Researcher: The target is arginine--tRNA ligase from Thermoprotei, with this sequence: MRGRSVLRRAREAGLEPRLDCLHRLGGEEKPLVLMTGRFPDVVAKAADELRPDLVASYLNFLAQEFNKYYDSVRIILEDEELACARLAVVKAVATVLRNGLGLLGIVPPEKM

The starting antibody Fv is: VH: EVQLQQSGAELVKPGASVKLSCTASGFTFTFRAMHWVKQRPEKGLEWIGRIAPKTGYTKYDPKFQDKATITADTSSNTAYLQLSSLTSEDTAVYYCAGTRYFILRYWGQGTTLTVSS VL: DIQMTQSPASLSASVGETVTITCRASGNIGRHLAWYQQKQGKSPQLLVYNANKLADGVPSRFSGSGSGTQYSLKINSLQPEDFGSYYCQHNYEEPWTFGGGTKLEIK

This is the structural model for those sequences.
């Protein structure tokens, strides 16, 4: 929700996620970048152990870290390189959340 | 009101090096990348590379990786293009260009480099 | 790396005609495409960005279109001030590359 809203508002202002700006990311983004990078390993472990709850717990924690980040920084900025780098992190988190929820829907917990 | 002012024409000998400059005004220099573009009459426009002045991070087209060095001085809002081991193939007009939303919106006036014996 | 193939290399047309210049990218560039006009002895000037958005001050007789790998610049009702060279350029990923250019000459 929040990640998709900021991506839309940024595009309306002429900004978009860009990988050529990632050199601008710093300590404020590091927790999200590291957490997002764990997704493949979390999925592999959940599949190996038949434990979809590991994915659900991971997604909940990622969403909490994202909300802390979102509340602590400005994303749409006049510093265009920083803004586009931060938008790339937002897009990565949104993608992982979407794909992770999709996997949980494939493993039929009663409610998704 | 964005302005990019480039250094003057250069006449240099083969084998030498040259350093071209581009001074920016009208925007915060560290917020946007500065690009360099080469133009020979027969070859059109060629992207050389860019610098992000805040971090000094550079990226080059592979064709220019061993030819060009891009630097920036944030205290003077100036980007530089250094060209080494000059040959006649380096004779061209060189443009600096500044971005707005990653689009080459602002162009300097160009610097003519002539490499001749 | 993505290469831009621009055609035609040269074009002659009369005032009042409509012309189209095309650009093909060697890979999908997601509408990350700009068009530039360069008049003799001058720096390039931005005409179109993001495939179809006109830069400020550009007359509405210019239009850009396309997606994926195929893009076009159309100039309706050619005026004398429109002759010069035209270049496409992608900014999708580094390295950025230009098309080979189109020289537009007025008959």
């Amino acid at each position: 929700m929040r990640g998709r809203s900021v991506l839309r508002r940024a595009r309306e202002a002429g900004l978009e996620p860009r990988l050529d700006c990632l050199h601008r990311l710093g300590g404020e983004e590091k927790p999200l970048v590291l957490m997002t990078g764990r997704f493949p390993d979390v999925v592999a472990k959940a599949a190996d152990e038949l434990r979809p709850d590991l994915v659900a717990s991971y997604l909940n924690f990622l969403a909490q870290e994202f909300n802390k980040y979102y509340d602590s920084v400005r994303i749409i900025l006049e510093d265009e390189e920083l803004a586009c780098a931060r938008l790339a992190v937002v897009k990565a988190v949104a993608t992982v959340l979407r794909n992770g929820l999709g996997l949980l829907g494939i493993v039929p917990p009663e409610k998704m | 009101e964005v302005q990019l002012q480039q250094s003057g024409a250069e006449l240099v000998k083969p084998g030498a090096s040259v350093k071209l400059s581009c001074t920016a005004s009208g925007f915060t220099f560290t917020f946007r990348a500065m690009h360099w573009v080469k133009q020979r009459p027969e070859k059109g426009l060629e992207w050389i590379g860019r610098i992000a002045p805040k971090t000094g991070y550079t990226k080059y087209d592979p064709k220019f990786q061993d030819k060009a060095t891009i630097t920036a001085d944030t205290s003077s809002n100036t980007a530089y293009l250094q060209l080494s081991s000059l040959t006649s193939e380096d004779t061209a007009v060189y443009y600096c260009a500044g971005t707005r939303y990653f689009i080459l919106r602002y162009w300097g006036q160009g610097t003519t480099l002539t490499v001749s014996s | 790396d993505i290469q831009m193939t621009q055609s035609p290399a040269s074009l002659s047309a009369s005032v009042g005609e409509t012309v189209t210049i095309t650009c093909r990218a060697s890979g999908n560039i997601g509408r990350h495409l700009a068009w530039y006009q360069q008049k003799q002895g001058k720096s390039p000037q931005l005409l179109v960005y993001n495939a179809n958005k006109l830069a400020d001050g550009v007359p509405s007789r210019f239009s850009g279109s396309g997606s994926g790998t195929q893009y076009s610049l159309k100039i309706n009702s050619l005026q004398p001030e429109d002759f010069g060279s035209y270049y496409c350029q992608h900014n999708y990923e580094e390295p950025w590359t230009f098309g080979g250019g189109t020289k537009l000459e007025i008959k």

Modeller: Every structure here, and the effect of every mutation, is a computed prediction rather than a measurement.

Researcher: Numbering each chain sequentially, with H: for heavy and L: for light, the first trial is H:R100->N in CDR-H3. What happens?

Modeller: It is predicted to weaken binding greatly. H:R100 lies against target E80 and forms a salt bridge with it, and with asparagine the antibody cannot be placed reliably. A shorter, neutral side chain presumably cannot replace that charge pairing.

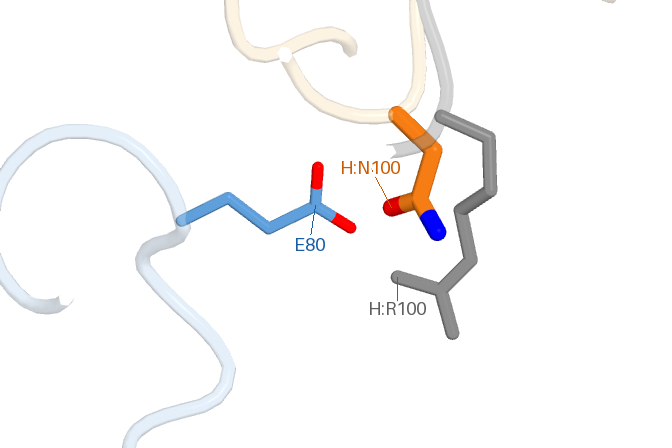
H:R100->N is laid onto the earlier design's pose, with the old side chain in gray, the new one in orange and target E80 in blue. Each close-up shows one of several predicted models, with close polar atoms joined by dashes; some don't hold up in repeat predictions, and the text doesn't count them.

Researcher: What about H:F31->A, in CDR-H1?

Modeller: A large predicted loss. The phenylalanine rests against E78 and D79 in a target loop, while its backbone hydrogen-bonds to that of target E80. Alanine keeps the backbone bond and the E78 contact but no longer reaches D79. Elsewhere, H:T55 loses its hydrogen bond to target H23, and H:K54 comes close to the like charge of target R24. Removing the ring seems to disturb more than its own patch.

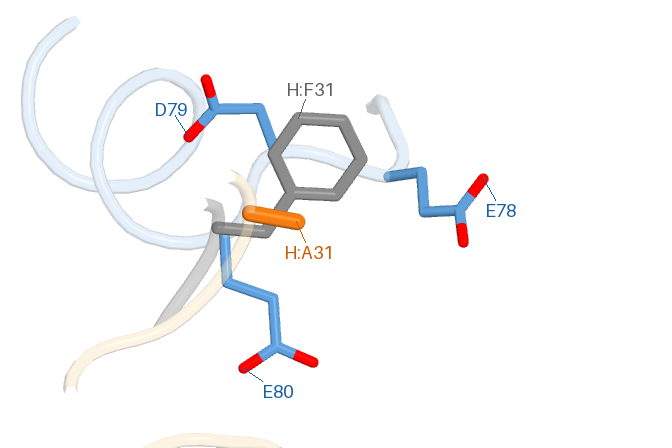
H:F31->A is shown with target E78, D79 and E80.

Researcher: How does H:T55->S in CDR-H2 fare?

Modeller: Predicted binding is essentially unchanged. Threonine both hydrogen-bonds to target H23 and sits against it, whereas serine keeps just the hydrogen bond. That suggests the extra methyl group contributes little. The starting design remains the running best.

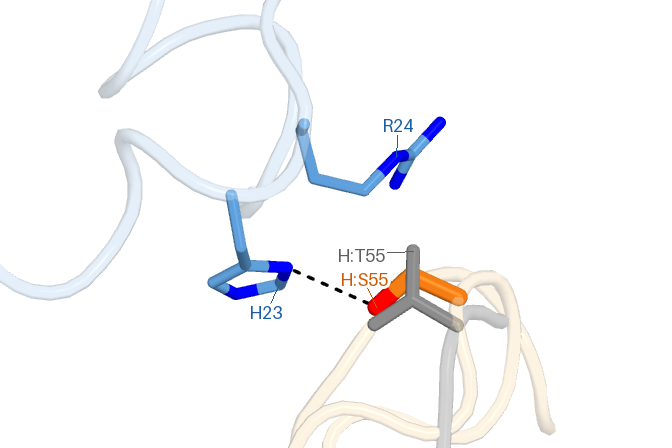
H:T55->S is shown with target H23 and R24.

Researcher: And H:F102->I, in CDR-H3?

Modeller: That is predicted to weaken binding sharply. H:F102 nestles among target R18, C21, E80, E81 and C84. The variant has no dependable placement, so its contacts are unknown, but a shorter, branched side chain may fit poorly where a flat ring lay.

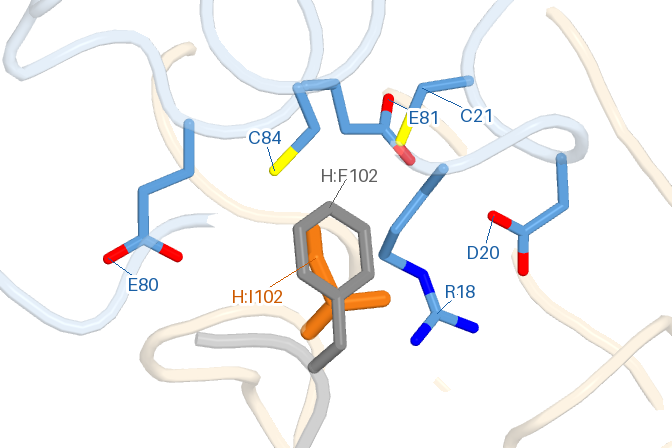
H:F102->I is shown among target R18, D20, C21, E80, E81 and C84.

Researcher: What does H:F31->K do?

Modeller: It brings a large predicted loss. Lysine might seem a natural partner for the acidic target E78 and D79, yet the predicted arrangement of the complex becomes uncertain. The ring's contact with those residues may matter more than an opposite charge.

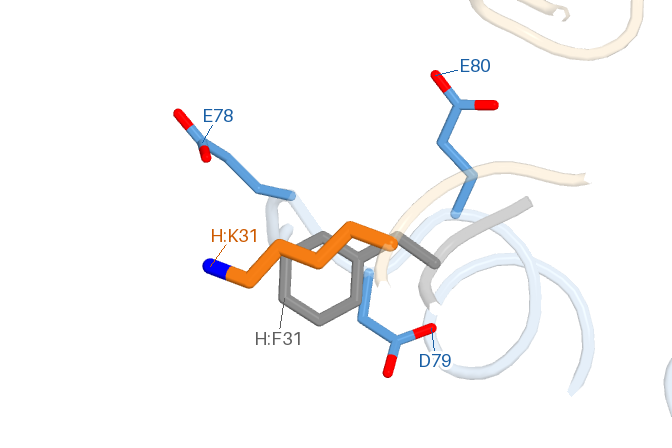
H:F31->K is shown beside target E78, D79 and E80.

Researcher: What comes of H:F102->Q?

Modeller: A predicted loss, though milder than with isoleucine. Glutamine stays against target R18 and hydrogen-bonds to target E81, and H:F31 gains a backbone-to-backbone bond with E81. However, the ring's contacts with target C21, E80 and C84 are gone. The polar bonds appear to compensate only partly for the lost surface.

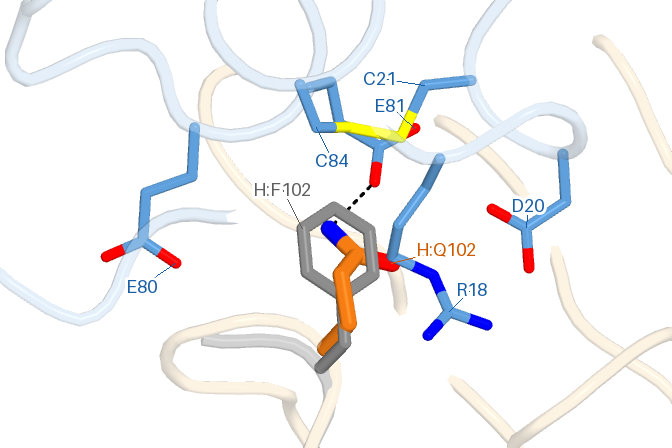
H:F102->Q is shown among target R18, D20, C21, E80, E81 and C84.

Researcher: How about H:F31->L?

Modeller: It is predicted to weaken binding greatly, and no trustworthy placement emerges. Leucine is hydrophobic like phenylalanine, so greasiness alone is apparently not enough against target E78 and D79. The flat shape may be what counts.

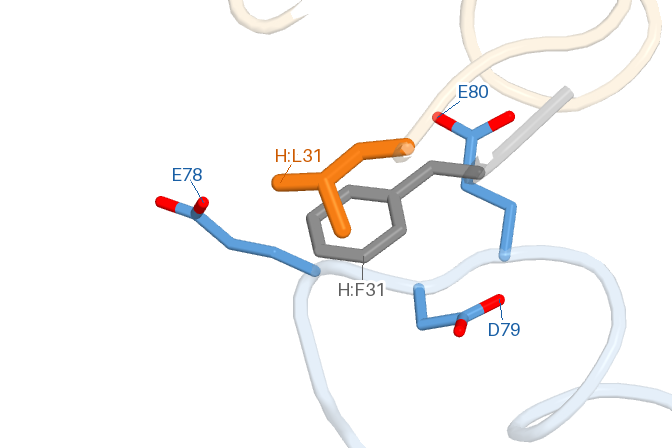
H:F31->L is shown beside target E78, D79 and E80.

Researcher: What happens with H:F102->Y?

Modeller: It is predicted to strengthen binding, and the variant becomes the running best. Tyrosine keeps the contacts with target R18, E80 and C84, trades C21 and E81 for L15 and E16, and hydrogen-bonds to the backbone of E80. Elsewhere, H:F31 gains a backbone bond with target E81, while H:Y101 loses its hydrogen bond to the backbone of target A13. Taken with isoleucine and glutamine, this suggests the site rewards both a broad ring and a polar group, which tyrosine combines.

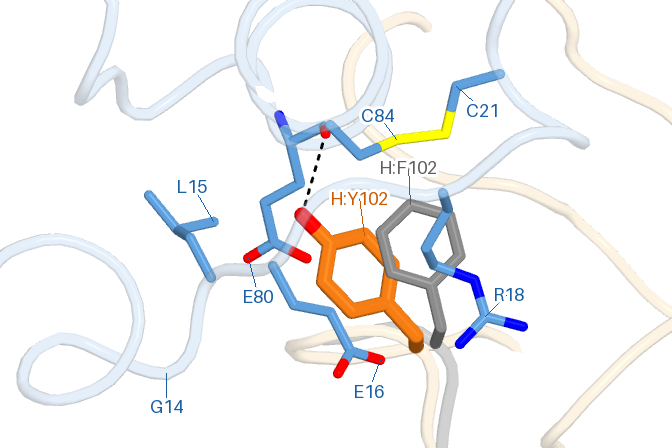
H:F102->Y is shown among target G14, L15, E16, R18, C21, E80 and C84.

Researcher: With H:Y102 carried forward, what does H:F31->K do now?

Modeller: Again it gives a large predicted loss. In the running best, H:F31 lies against target E78 and D79, with backbone bonds to E80 and E81. With lysine the fit is once more unresolved, so the change in CDR-H3 does not rescue it.

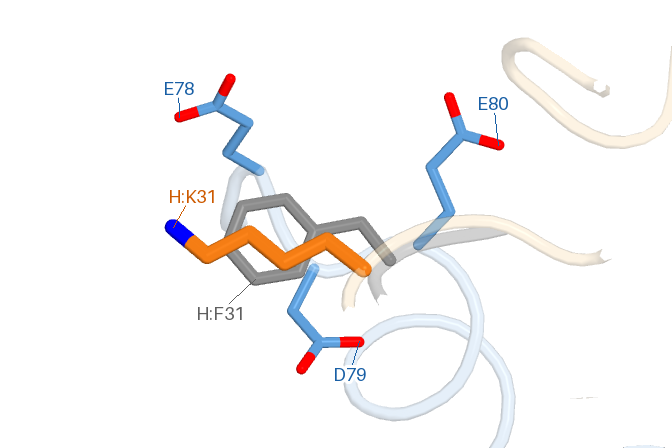
H:F31->K is shown with target E78, D79 and E80.

Researcher: And H:F31->R?

Modeller: Binding is predicted to weaken severely. Arginine offers longer reach and more hydrogen-bond donors than lysine, but it too leaves the complex without a reliable arrangement. Positive charge seems no substitute for a ring at target E78 and D79.

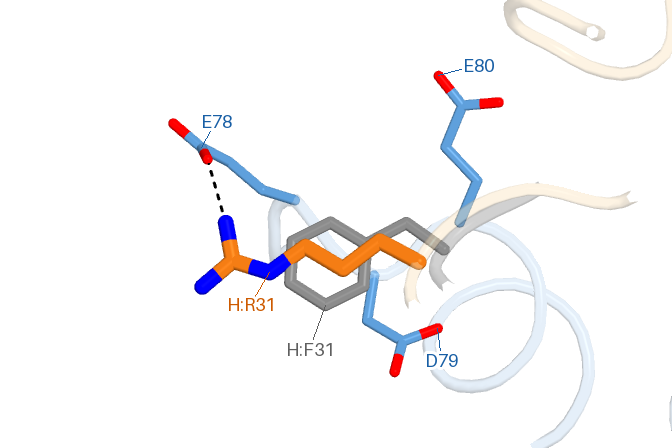
H:F31->R is shown with target E78, D79 and E80.

Researcher: What about H:Y57->R, in CDR-H2?

Modeller: A large predicted loss. The tyrosine leans on target H23, and where the arginine variant would sit is unclear. A flexible, charged chain probably makes a poorer surface for that histidine than an aromatic ring does.

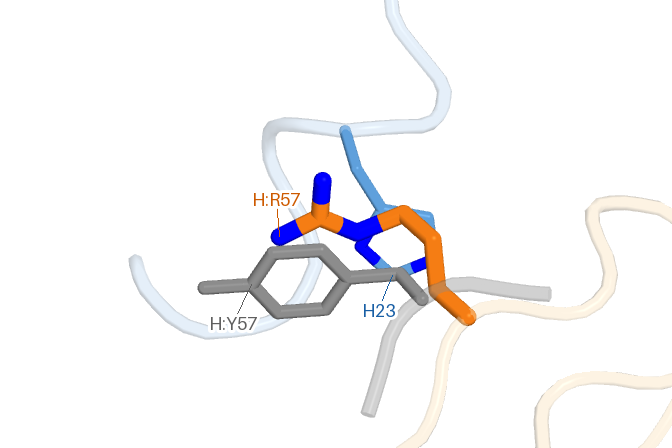
H:Y57->R is shown beside target H23.

Researcher: How does H:A33->P in CDR-H1 turn out?

Modeller: It is predicted to weaken binding greatly. The alanine only grazes target E81, and the variant cannot be positioned with confidence, so contacts explain little. Proline restricts the backbone and may distort the loop that presents H:F31 and H:R32, the latter forming a salt bridge with target E80.

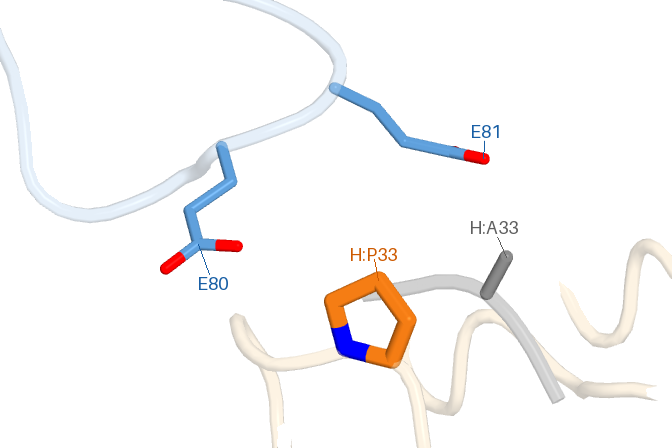
H:A33->P is shown near target E80 and E81.

Researcher: What is the effect of H:Y101->I, in CDR-H3?

Modeller: The predicted loss is large. H:Y101 lies against target G14, L15 and E80, and its backbone hydrogen-bonds to E80. Isoleucine yields no credible placement, perhaps because its compact, branched shape cannot span those separate stretches of the target.

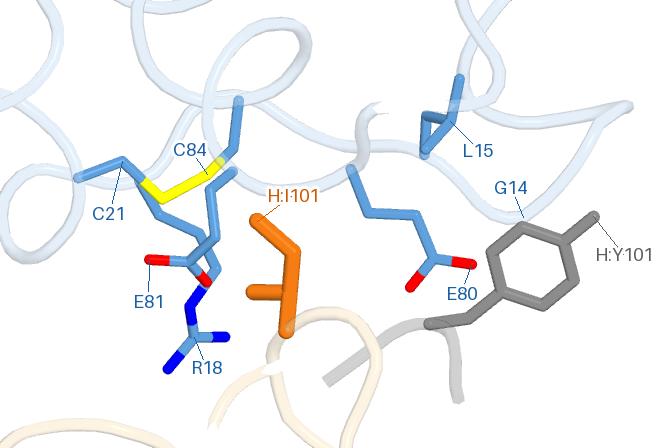
H:Y101->I is laid onto the earlier design's pose, with target G14, L15, R18, C21, E80, E81 and C84.

Researcher: On the light chain, what does L:Y92->R in CDR-L3 do?

Modeller: It is predicted to weaken binding sharply. Tyrosine and arginine both merely brush target R18, so the contacts do not explain the result. Repulsion between the arginines is possible, but only a guess.

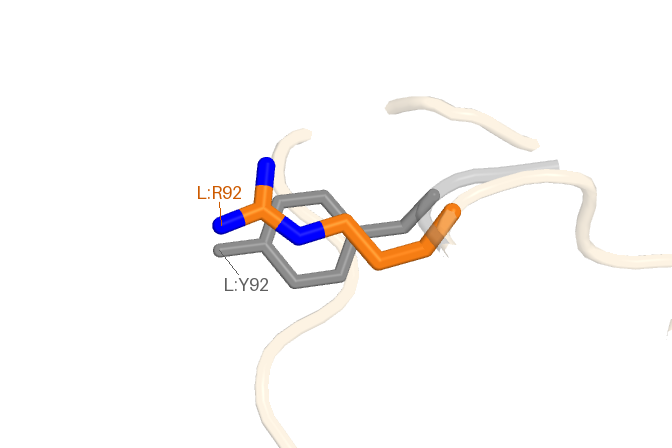
L:Y92->R is shown with no target residue close enough to be drawn.

Researcher: How about H:F31->H?

Modeller: A predicted gain, making this the running best. Histidine preserves the contacts with target E78 and D79 and the backbone bonds with E80 and E81, and adds a hydrogen bond to the backbone of E78. Unlike alanine, leucine, lysine and arginine, it retains an aromatic ring, which likely maintains the fit while supplying a polar nitrogen.

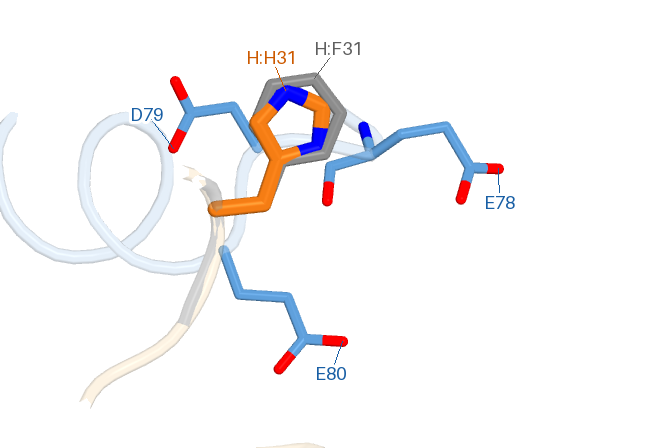
H:F31->H is shown beside target E78, D79 and E80.

Researcher: Which design is best overall?

Modeller: The one carrying H:F31->H/H:F102->Y, which has a confidently modelled interface and a large predicted gain over the start. Its sequence is: VH: EVQLQQSGAELVKPGASVKLSCTASGFTFTHRAMHWVKQRPEKGLEWIGRIAPKTGYTKYDPKFQDKATITADTSSNTAYLQLSSLTSEDTAVYYCAGTRYYILRYWGQGTTLTVSS VL: DIQMTQSPASLSASVGETVTITCRASGNIGRHLAWYQQKQGKSPQLLVYNANKLADGVPSRFSGSGSGTQYSLKINSLQPEDFGSYYCQHNYEEPWTFGGGTKLEIK

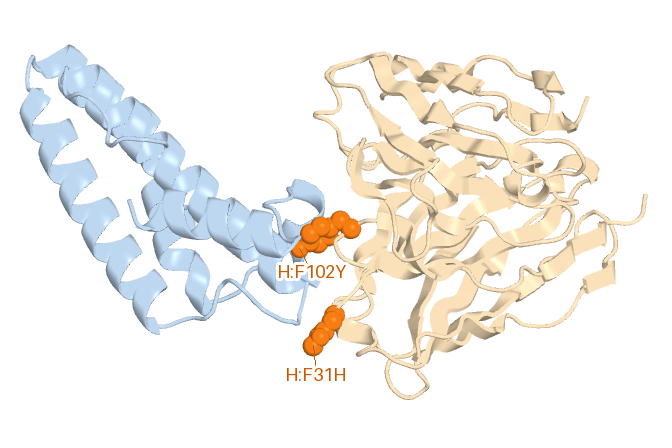
The whole final complex is shown with the target in pale blue, the binder in pale orange and the side chains from H:F31->H/H:F102->Y as orange spheres.

Researcher: What does this target want from a binder?

Modeller: The predictions favor an interface centred on target E80, with salt bridges from H:R32 and H:R100 and the aromatic H:Y101 alongside. They also favor rings that can hydrogen-bond to the target's backbone: histidine at H:31 for E78, and tyrosine at H:102 for E80. Beside target H23 they favor keeping the ring of H:Y57, while H:55 accepts either threonine or serine.

They disfavor replacing the interface rings with aliphatic or flexible side chains, swapping H:R100 for a short neutral residue, and putting proline at H:33 or arginine at L:92, even though those two positions hardly meet the target. The acidic loop at target E78 and D79 is predicted to prefer a ring at H:31 to a long, positively charged side chain.